The site on this DUF6756 family protein from an unclassified Paenibacillus posed a mixed chemical problem. Its strands presented aromatic and aliphatic side chains interspersed with glutamates, while neighbouring loops carried lysines, so a nanobody had to cover nonpolar surface while accommodating both kinds of charge. All structures and binding effects described here were computed, not measured.

Target sequence: MDSLSVRAEICASFVDKDYSKLRDIIQDEFIWFIAEDRYDKLWLYEGKTATILQVIPELCRLNEYYLISKKLHWLLCEDHHDMLHLSGQPIIDRWMRYESSNP

Starting nanobody: EVQLVESGGGLVQAGGSLRLSCAASGFTFRVIARYWYRQAPGKEREWVAAISKDGSIDYADSVKGRFTISRDNSKNTVYLQMNSLKPEDTAVYYCNVFGVAGRLRLLLYWGQGTQVTVSS

Predicted starting complex, target first:
């Protein structure tokens, strides 16, 4: 991602699928949601963070997806190995604060 | 080969106007949105405006009411009309395209930039 801040990248396990953590970490009201399902179909949606996070657990056939800030300052990816990848200082800062508050 | 070429920059007095253009070619991917960013000397690049594929538009607070983003899909070009220019608008202005290709490959392409200088 050439235009995003990639000064830090975090890769962390997400096997517990704690989407409430994502609701705490993502403060943007609107984001991009970009996903590929197991049939290689591309999903592209611009919408409310709350709505997108409610839908993701219902889409159990996704291979991978990105959540991306509208201004391209950060991204989050859940890959097909149950790992979250975070890039961009704003999301990394919130992730680290969350981890410190919820050991 | 993807190319983005900005034009329309220059020197202008405070209160004046400029229109920037960003001509694009070579897209072989699904475009999500097109952006304008700017970078003043000694500062980080900052977002200015965006226009999505579906026509949704957004602006940075510092330029709302003064700048207008638009596009001409027949020429594959986006524009930034800049009115009521201030010395703090002095920067290199970059256009950008954000897109996606198969296997969820995110793509960012940047132009070379065009200088805008606003004198007081």
């Amino acid at each position: 991602m050439d235009s995003l801040s990639v000064r830090a990248e975090i890769c962390a396990s997400f096997v517990d699928k704690d989407y409430s953590k994502l609701r705490d970490i993502i403060q943007d009201e609107f984001i991009w949601f970009i996903a590929e399902d197991r049939y290689d179909k591309l999903w592209l949606y611009e919408g409310k963070t709350a709505t997108i996070l409610q839908v993701i657990p219902e889409l159990c056939r996704l291979n991978e997806y990105y959540l991306i800030s509208k201004k391209l300052h950060w991204l989050l990816c859940e890959d097909h190995h149950d790992m979250l990848h975070l890039s961009g200082q704003p999301i990394i800062d919130r992730w680290m604060r969350y981890e410190s508050s919820n050991p | 080969e993807v190319q983005l070429v900005e034009s329309g920059g220059g020197l202008v007095q405070a209160g004046g106007s400029l229109r920037l253009s960003c001509a694009a070619s070579g897209f072989t991917f699904r475009v999500i949105a097109r952006y304008w960013y700017r970078q003043a000397p000694g500062k980080e690049r900052e977002w200015v405006a965006a226009i999505s594929k579906d026509g949704s538009i957004d602006y940075a607070d510092s330029v709302k009411g003064r700048f207008t983003i638009s596009r001409d899909n027949s020429k594959n070009t986006v524009y930034l009309q800049m009115n009521s220019l201030k010395p703090e608008d002095t920067a290199v202005y970059y256009c950008n395209v954000f897109g996606v290709a198969g296997r969820l490959r995110l793509l960012l392409y940047w132009g070379q930039g065009t200088q805008v200088t606003v004198s007081s």

Residues are numbered sequentially along each chain, not by an antibody scheme, and all mutations were in the binder.

A33S (CDR1) with L108Y (CDR3) gave a predicted decline in affinity from the starting design, which was retained. Y108 hydrogen-bonded to the backbone of target L4, where leucine had made only glancing contact. However, the more polar S33 drew away from target W32, as did binder Y35 and F98, suggesting that the new bond did not repay a loosened hold on the tryptophan.

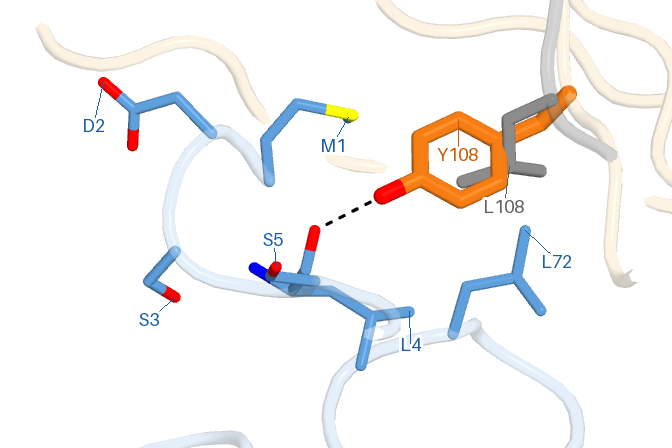
L108Y near target L4 and L72, with the old side chain gray, the new one orange and target residues blue. Only one of the repeated predictions is pictured each time, with dashes for its possible hydrogen bonds; the discussion ignores those that don't recur across predictions.

The V100A and L108I mutant, altered in CDR3, also looked like a step backward in the model. I108 gained contact with target L4 and V6, but the shorter A100 scarcely reached target L42. Binder L104 picked up L42, while binder R30 lost target L44.

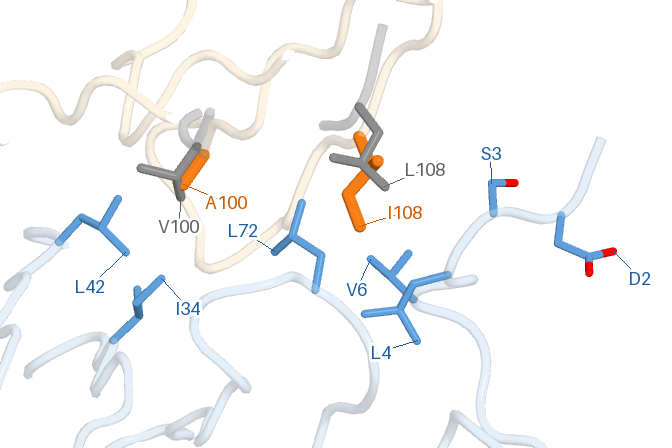
L108I and V100A with target L4, V6 and L42.

Judged against the starting design, K53F (CDR2) with L108I conferred improved predicted binding and became the best design so far. K53 had lacked a stable partner, whereas F53 lay against target W32 and L44, a nonpolar patch suited to an aromatic ring. The I108 gains and R30 loss matched the preceding mutant, so the difference probably lay in adding F53, keeping V100, or both.

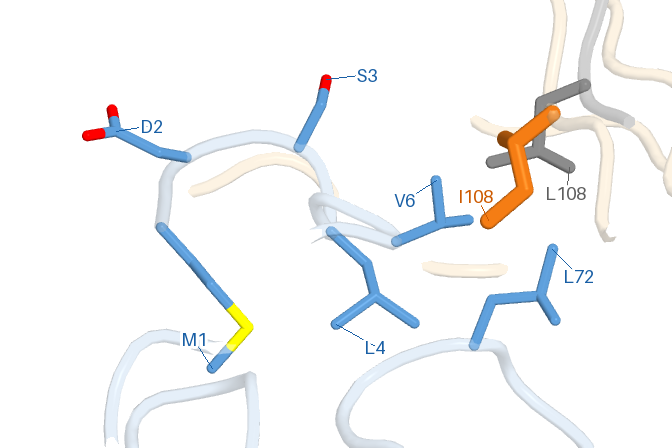
L108I beside target L4, V6 and L72.

L106M with the reversion I108L, both in CDR3, was expected to come out far behind the best design so far. M106 kept target Y66 and I68 but exchanged V6 for I34, which binder L104 lost. L108 also relinquished V6, and uncovering this valine may have been costly.

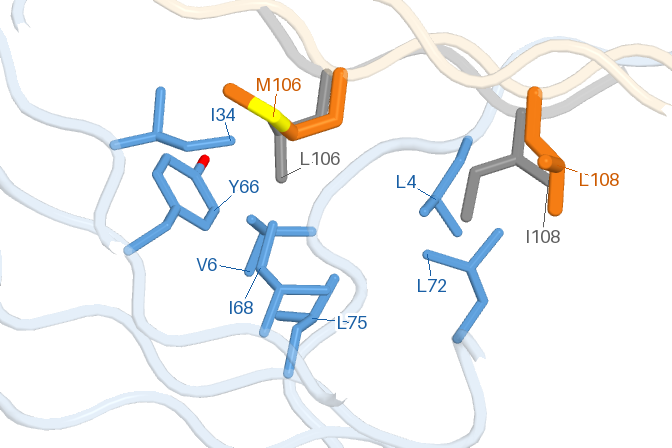
L106M and I108L among target L4, V6, I34, Y66 and I68.

With Y35S (CDR1) and D58W (CDR2), predicted affinity worsened. Serine forfeited the tyrosine's hydrogen bonds to target W32 and the K70 backbone, and its packing against L72. W58 replaced a negative charge near target E46 and covered W32, L44 and E46. The binder shifted, gaining a salt bridge from its R30 to target E36 but losing framework contacts with target K71.

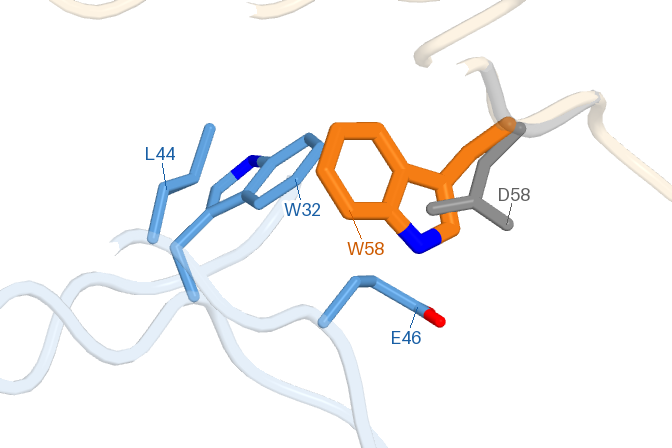
D58W with target W32, L44 and E46, the old binder laid onto the new pose.

The S52N (CDR2) and N96K (CDR3) mutant was judged far worse in predicted binding, and no reliable complex emerged. S52 and N96 had only brushed target W32/E46 and L72, respectively, so these contacts did not explain the result.

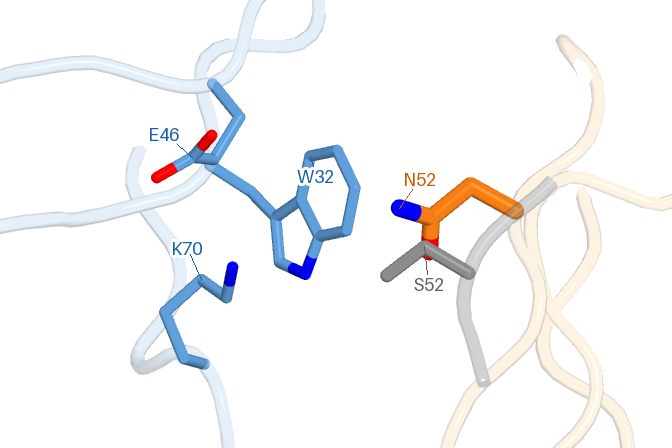
S52N near target W32, E46 and K70.

F53L with L106N produced a steep predicted decline, again without a trustworthy pose. The pair removed the ring from target W32 and L44 and put a polar amide where leucine had met target V6, Y66 and I68, plausibly weakening both hydrophobic patches.

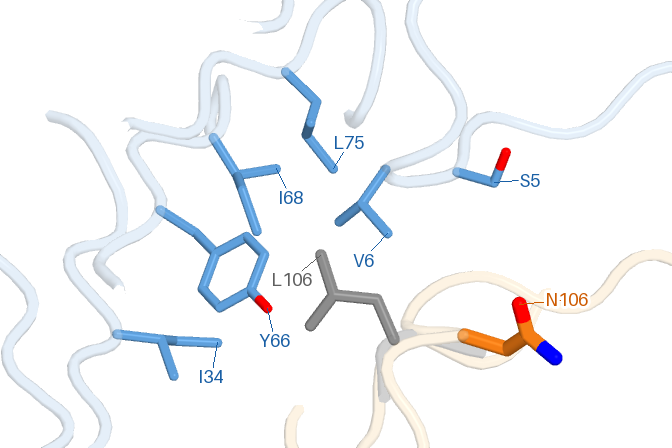
L106N near target V6, Y66 and I68.

The I32V (CDR1) and G102P (CDR3) mutant looked like an improvement in the model and was carried forward. Binder V32 preserved the isoleucine's contacts with target W32 and L44, and P102 merely grazed target E36, where glycine had made no lasting contact. Proline may have stiffened the loop, but the contacts offered little explanation.

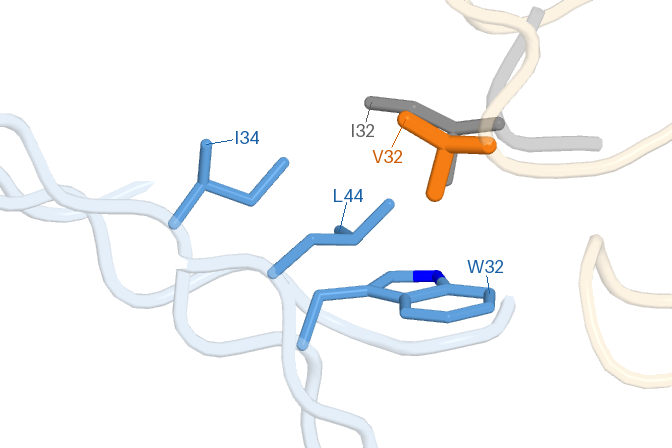
I32V against target W32, I34 and L44.

Relative to this new best design, A33H with Y109A (CDR3) conferred greatly diminished predicted binding and no credible placement. A33 had sat against target W32, where histidine may have been too bulky. Y109 had no consistent target contact, though a role in supporting the loop remained possible.

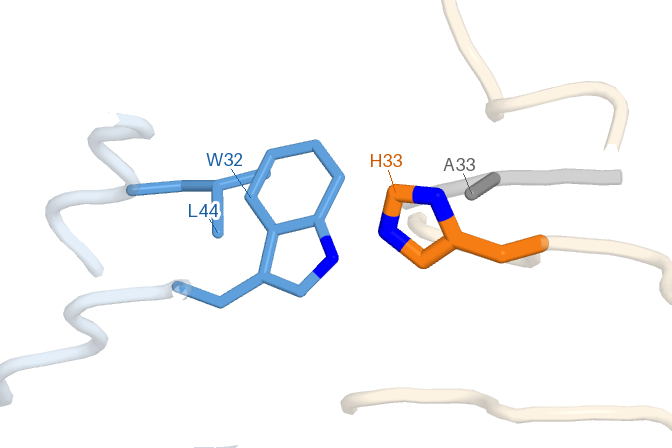
A33H beside target W32 and L44.

F53V with L104M (CDR3) was expected to fall behind the best design so far. The smaller V53 lost target W32 and hardly reached L44. M104 retained most of the leucine's contacts, dropping target E64 but adding a backbone hydrogen bond to Y66, which made the missing ring a plausible cause.

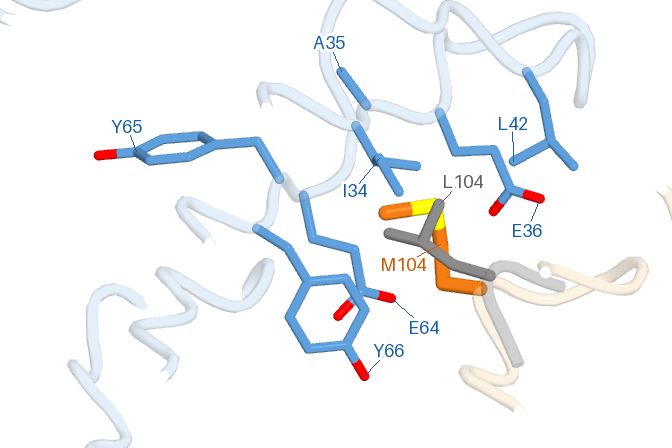
L104M among target I34, A35, E36, E64, Y65 and Y66.

For S52N with L104F, predicted affinity worsened sharply, and the pose became uncertain. By now binder S52 rested on target W32 and hydrogen-bonded to E46, while binder L104 fitted among target I34 to E36 and E64 to Y66. Either larger side chain could have crowded its site.

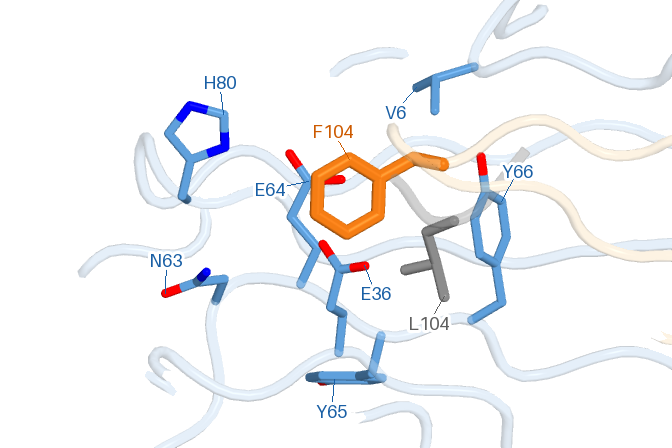
L104F near target E36, E64, Y65 and Y66, the mutant laid onto the earlier pose.

The R30K (CDR1) and Y109D mutant was also rated far worse computationally and could not be placed reliably. R30 had contacted target L44, and Y109 had no regular partner. Lysine kept the charge at position 30, and the contacts left so large a loss unexplained.

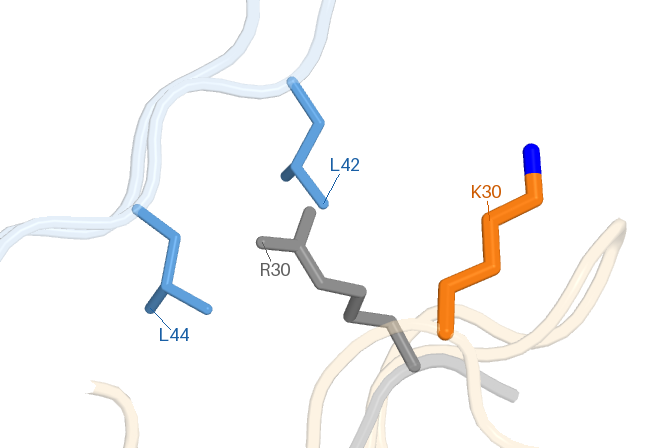
R30K near target L42 and L44, the mutant laid onto the earlier pose.

V100Q with L106K brought a large predicted decline. Q100 kept target L42 and added I34, but K106 abandoned target Y66 and I68, only skimming S3 and V6. Binder L104 lost target I34, A35 and E64. The pattern was consistent with a charged side chain avoiding nonpolar surface and disturbing the loop.

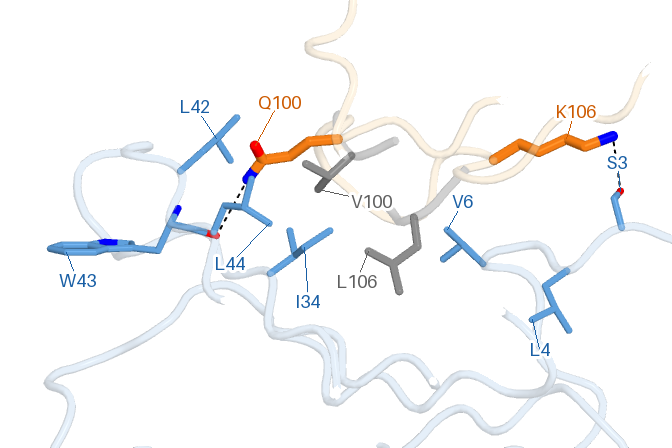
L106K and V100Q with target S3, V6, I34 and L42, the old binder laid onto the new pose.

The L106W and Y109F mutant looked like a major step backward in the model. W106 gave up target I68, kept Y66, reached V6, R7 and L75, and hydrogen-bonded to the S5 backbone; F109, like tyrosine, stayed unengaged. Although binder L104 gained contacts, binder Y35 and F98 lost target W32, and F98 also lost I34. The bulky indole may have displaced these central interactions.

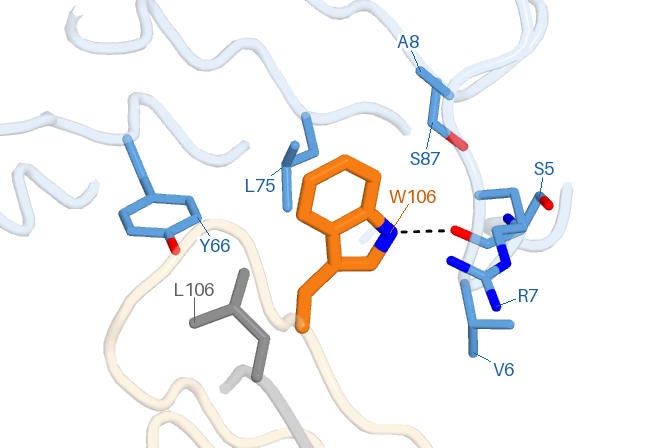
L106W among target S5, V6, R7, Y66 and L75.

Against the best design so far, F53S with Y109W conferred diminished predicted binding. W109 found new partners in target M1 and D2, but the small, polar S53 left target W32 and nearly lost L44. Contact at the target's terminus apparently did not compensate.

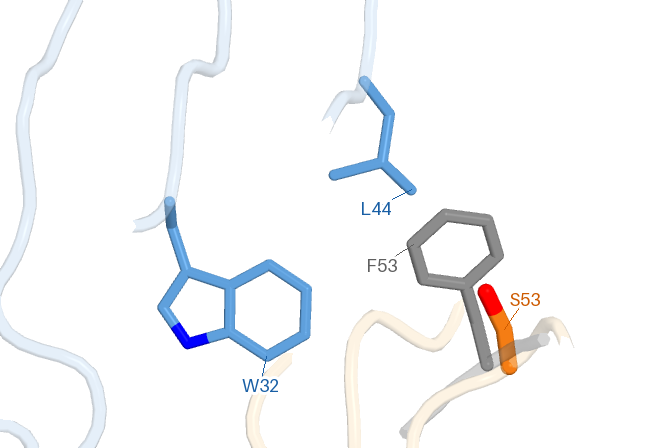
F53S beside target W32 and L44.

S56R (CDR2) with L106I was expected to come out ahead, and became the best design so far. Serine had hardly touched target E46, whereas R56 lay along it and formed a salt bridge, despite approaching the positive target K70. I106 kept target Y66 and I68 and added V6. Both charge pairing and closer aliphatic packing could have contributed.

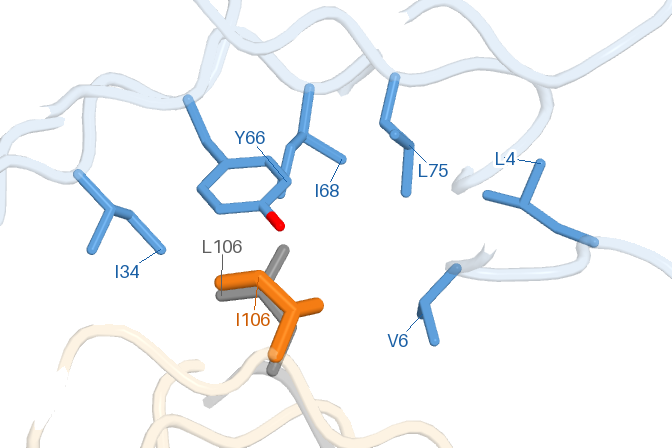
L106I among target V6, Y66 and I68.

With Y35W and L104Y, predicted affinity dropped steeply and no dependable complex was obtained. Tryptophan lacked the hydroxyl of binder Y35, which had bonded to target W32 and K70, and tyrosine brought a rigid ring into the leucine's site between target I34 and Y66. Either could have spoiled the fit.

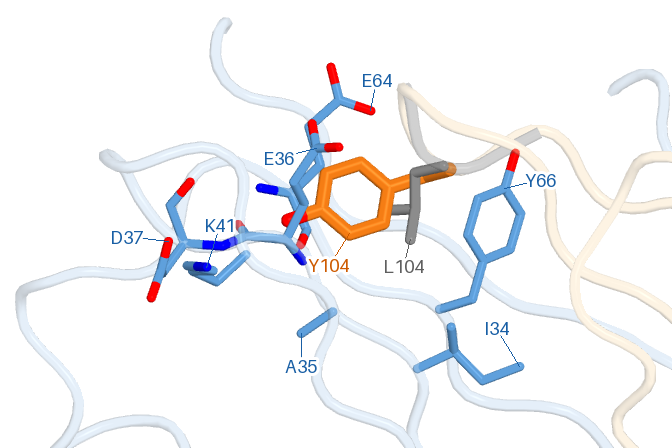
L104Y near target I34, E36, E64 and Y66, the mutant laid onto the earlier pose.

The Y35R and R103K (CDR3) mutant was judged far worse in predicted binding and likewise lacked a convincing pose. Binder R103 had bonded to target E36 through the backbone, which lysine could in principle preserve. R35 removed the tyrosine ring from target L72 and introduced positive charge near target K70 and K71, making it the likelier liability.

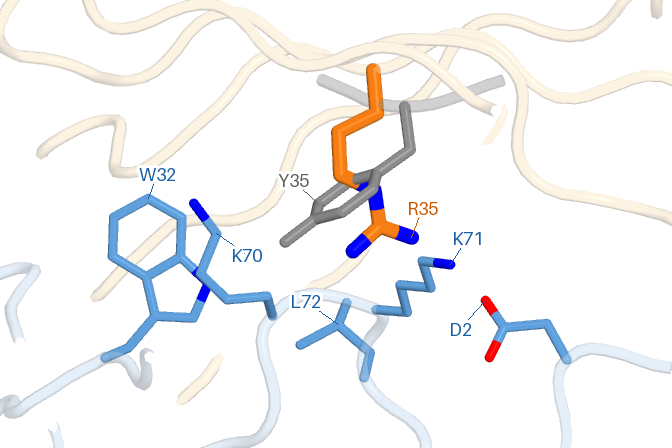
Y35R near target W32, K70, K71 and L72.

The best design overall carried I32V, K53F, S56R, G102P, L106I and L108I. It was predicted to bind far better than the starting nanobody, with a confidently modelled interface.

Final nanobody: EVQLVESGGGLVQAGGSLRLSCAASGFTFRVVARYWYRQAPGKEREWVAAISFDGRIDYADSVKGRFTISRDNSKNTVYLQMNSLKPEDTAVYYCNVFGVAPRLRILIYWGQGTQVTVSS

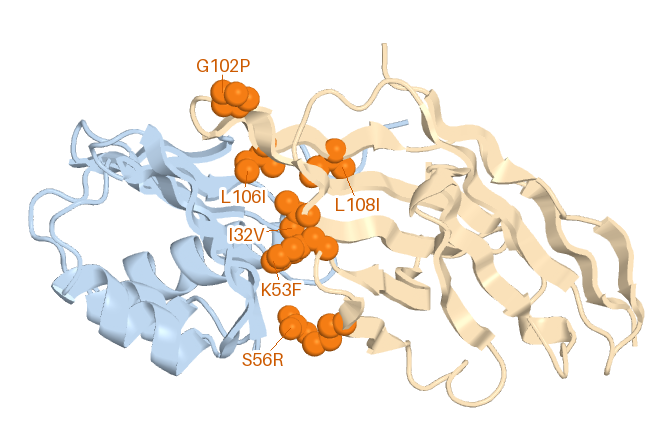
The final complex, with the target pale blue, the binder pale orange and side chains differing from the start as orange spheres.

Because mutations came in pairs, individual preferences remained inferences. The predictions favored surrounding target W32 with binder V32, a small A33, aromatic F53 and F98, and Y35, whose ring and hydroxyl also engaged target L72 and K70. Target E46 suited a small hydrogen-bonding S52 and a positive R56, while framework Y37 and W47 held target K71. In CDR3, medium aliphatic side chains were favored: V100 on target L42, L104 between target I34 and Y66, I106 on target V6, Y66 and I68, and I108 on target L4. The predictions argued against replacing Y35 or F53, enlarging positions 33 or 52, placing rings at 104, or putting polar, charged, bulky or methionine side chains at 106. New peripheral contacts did not rescue any mutant that loosened its hold on target W32.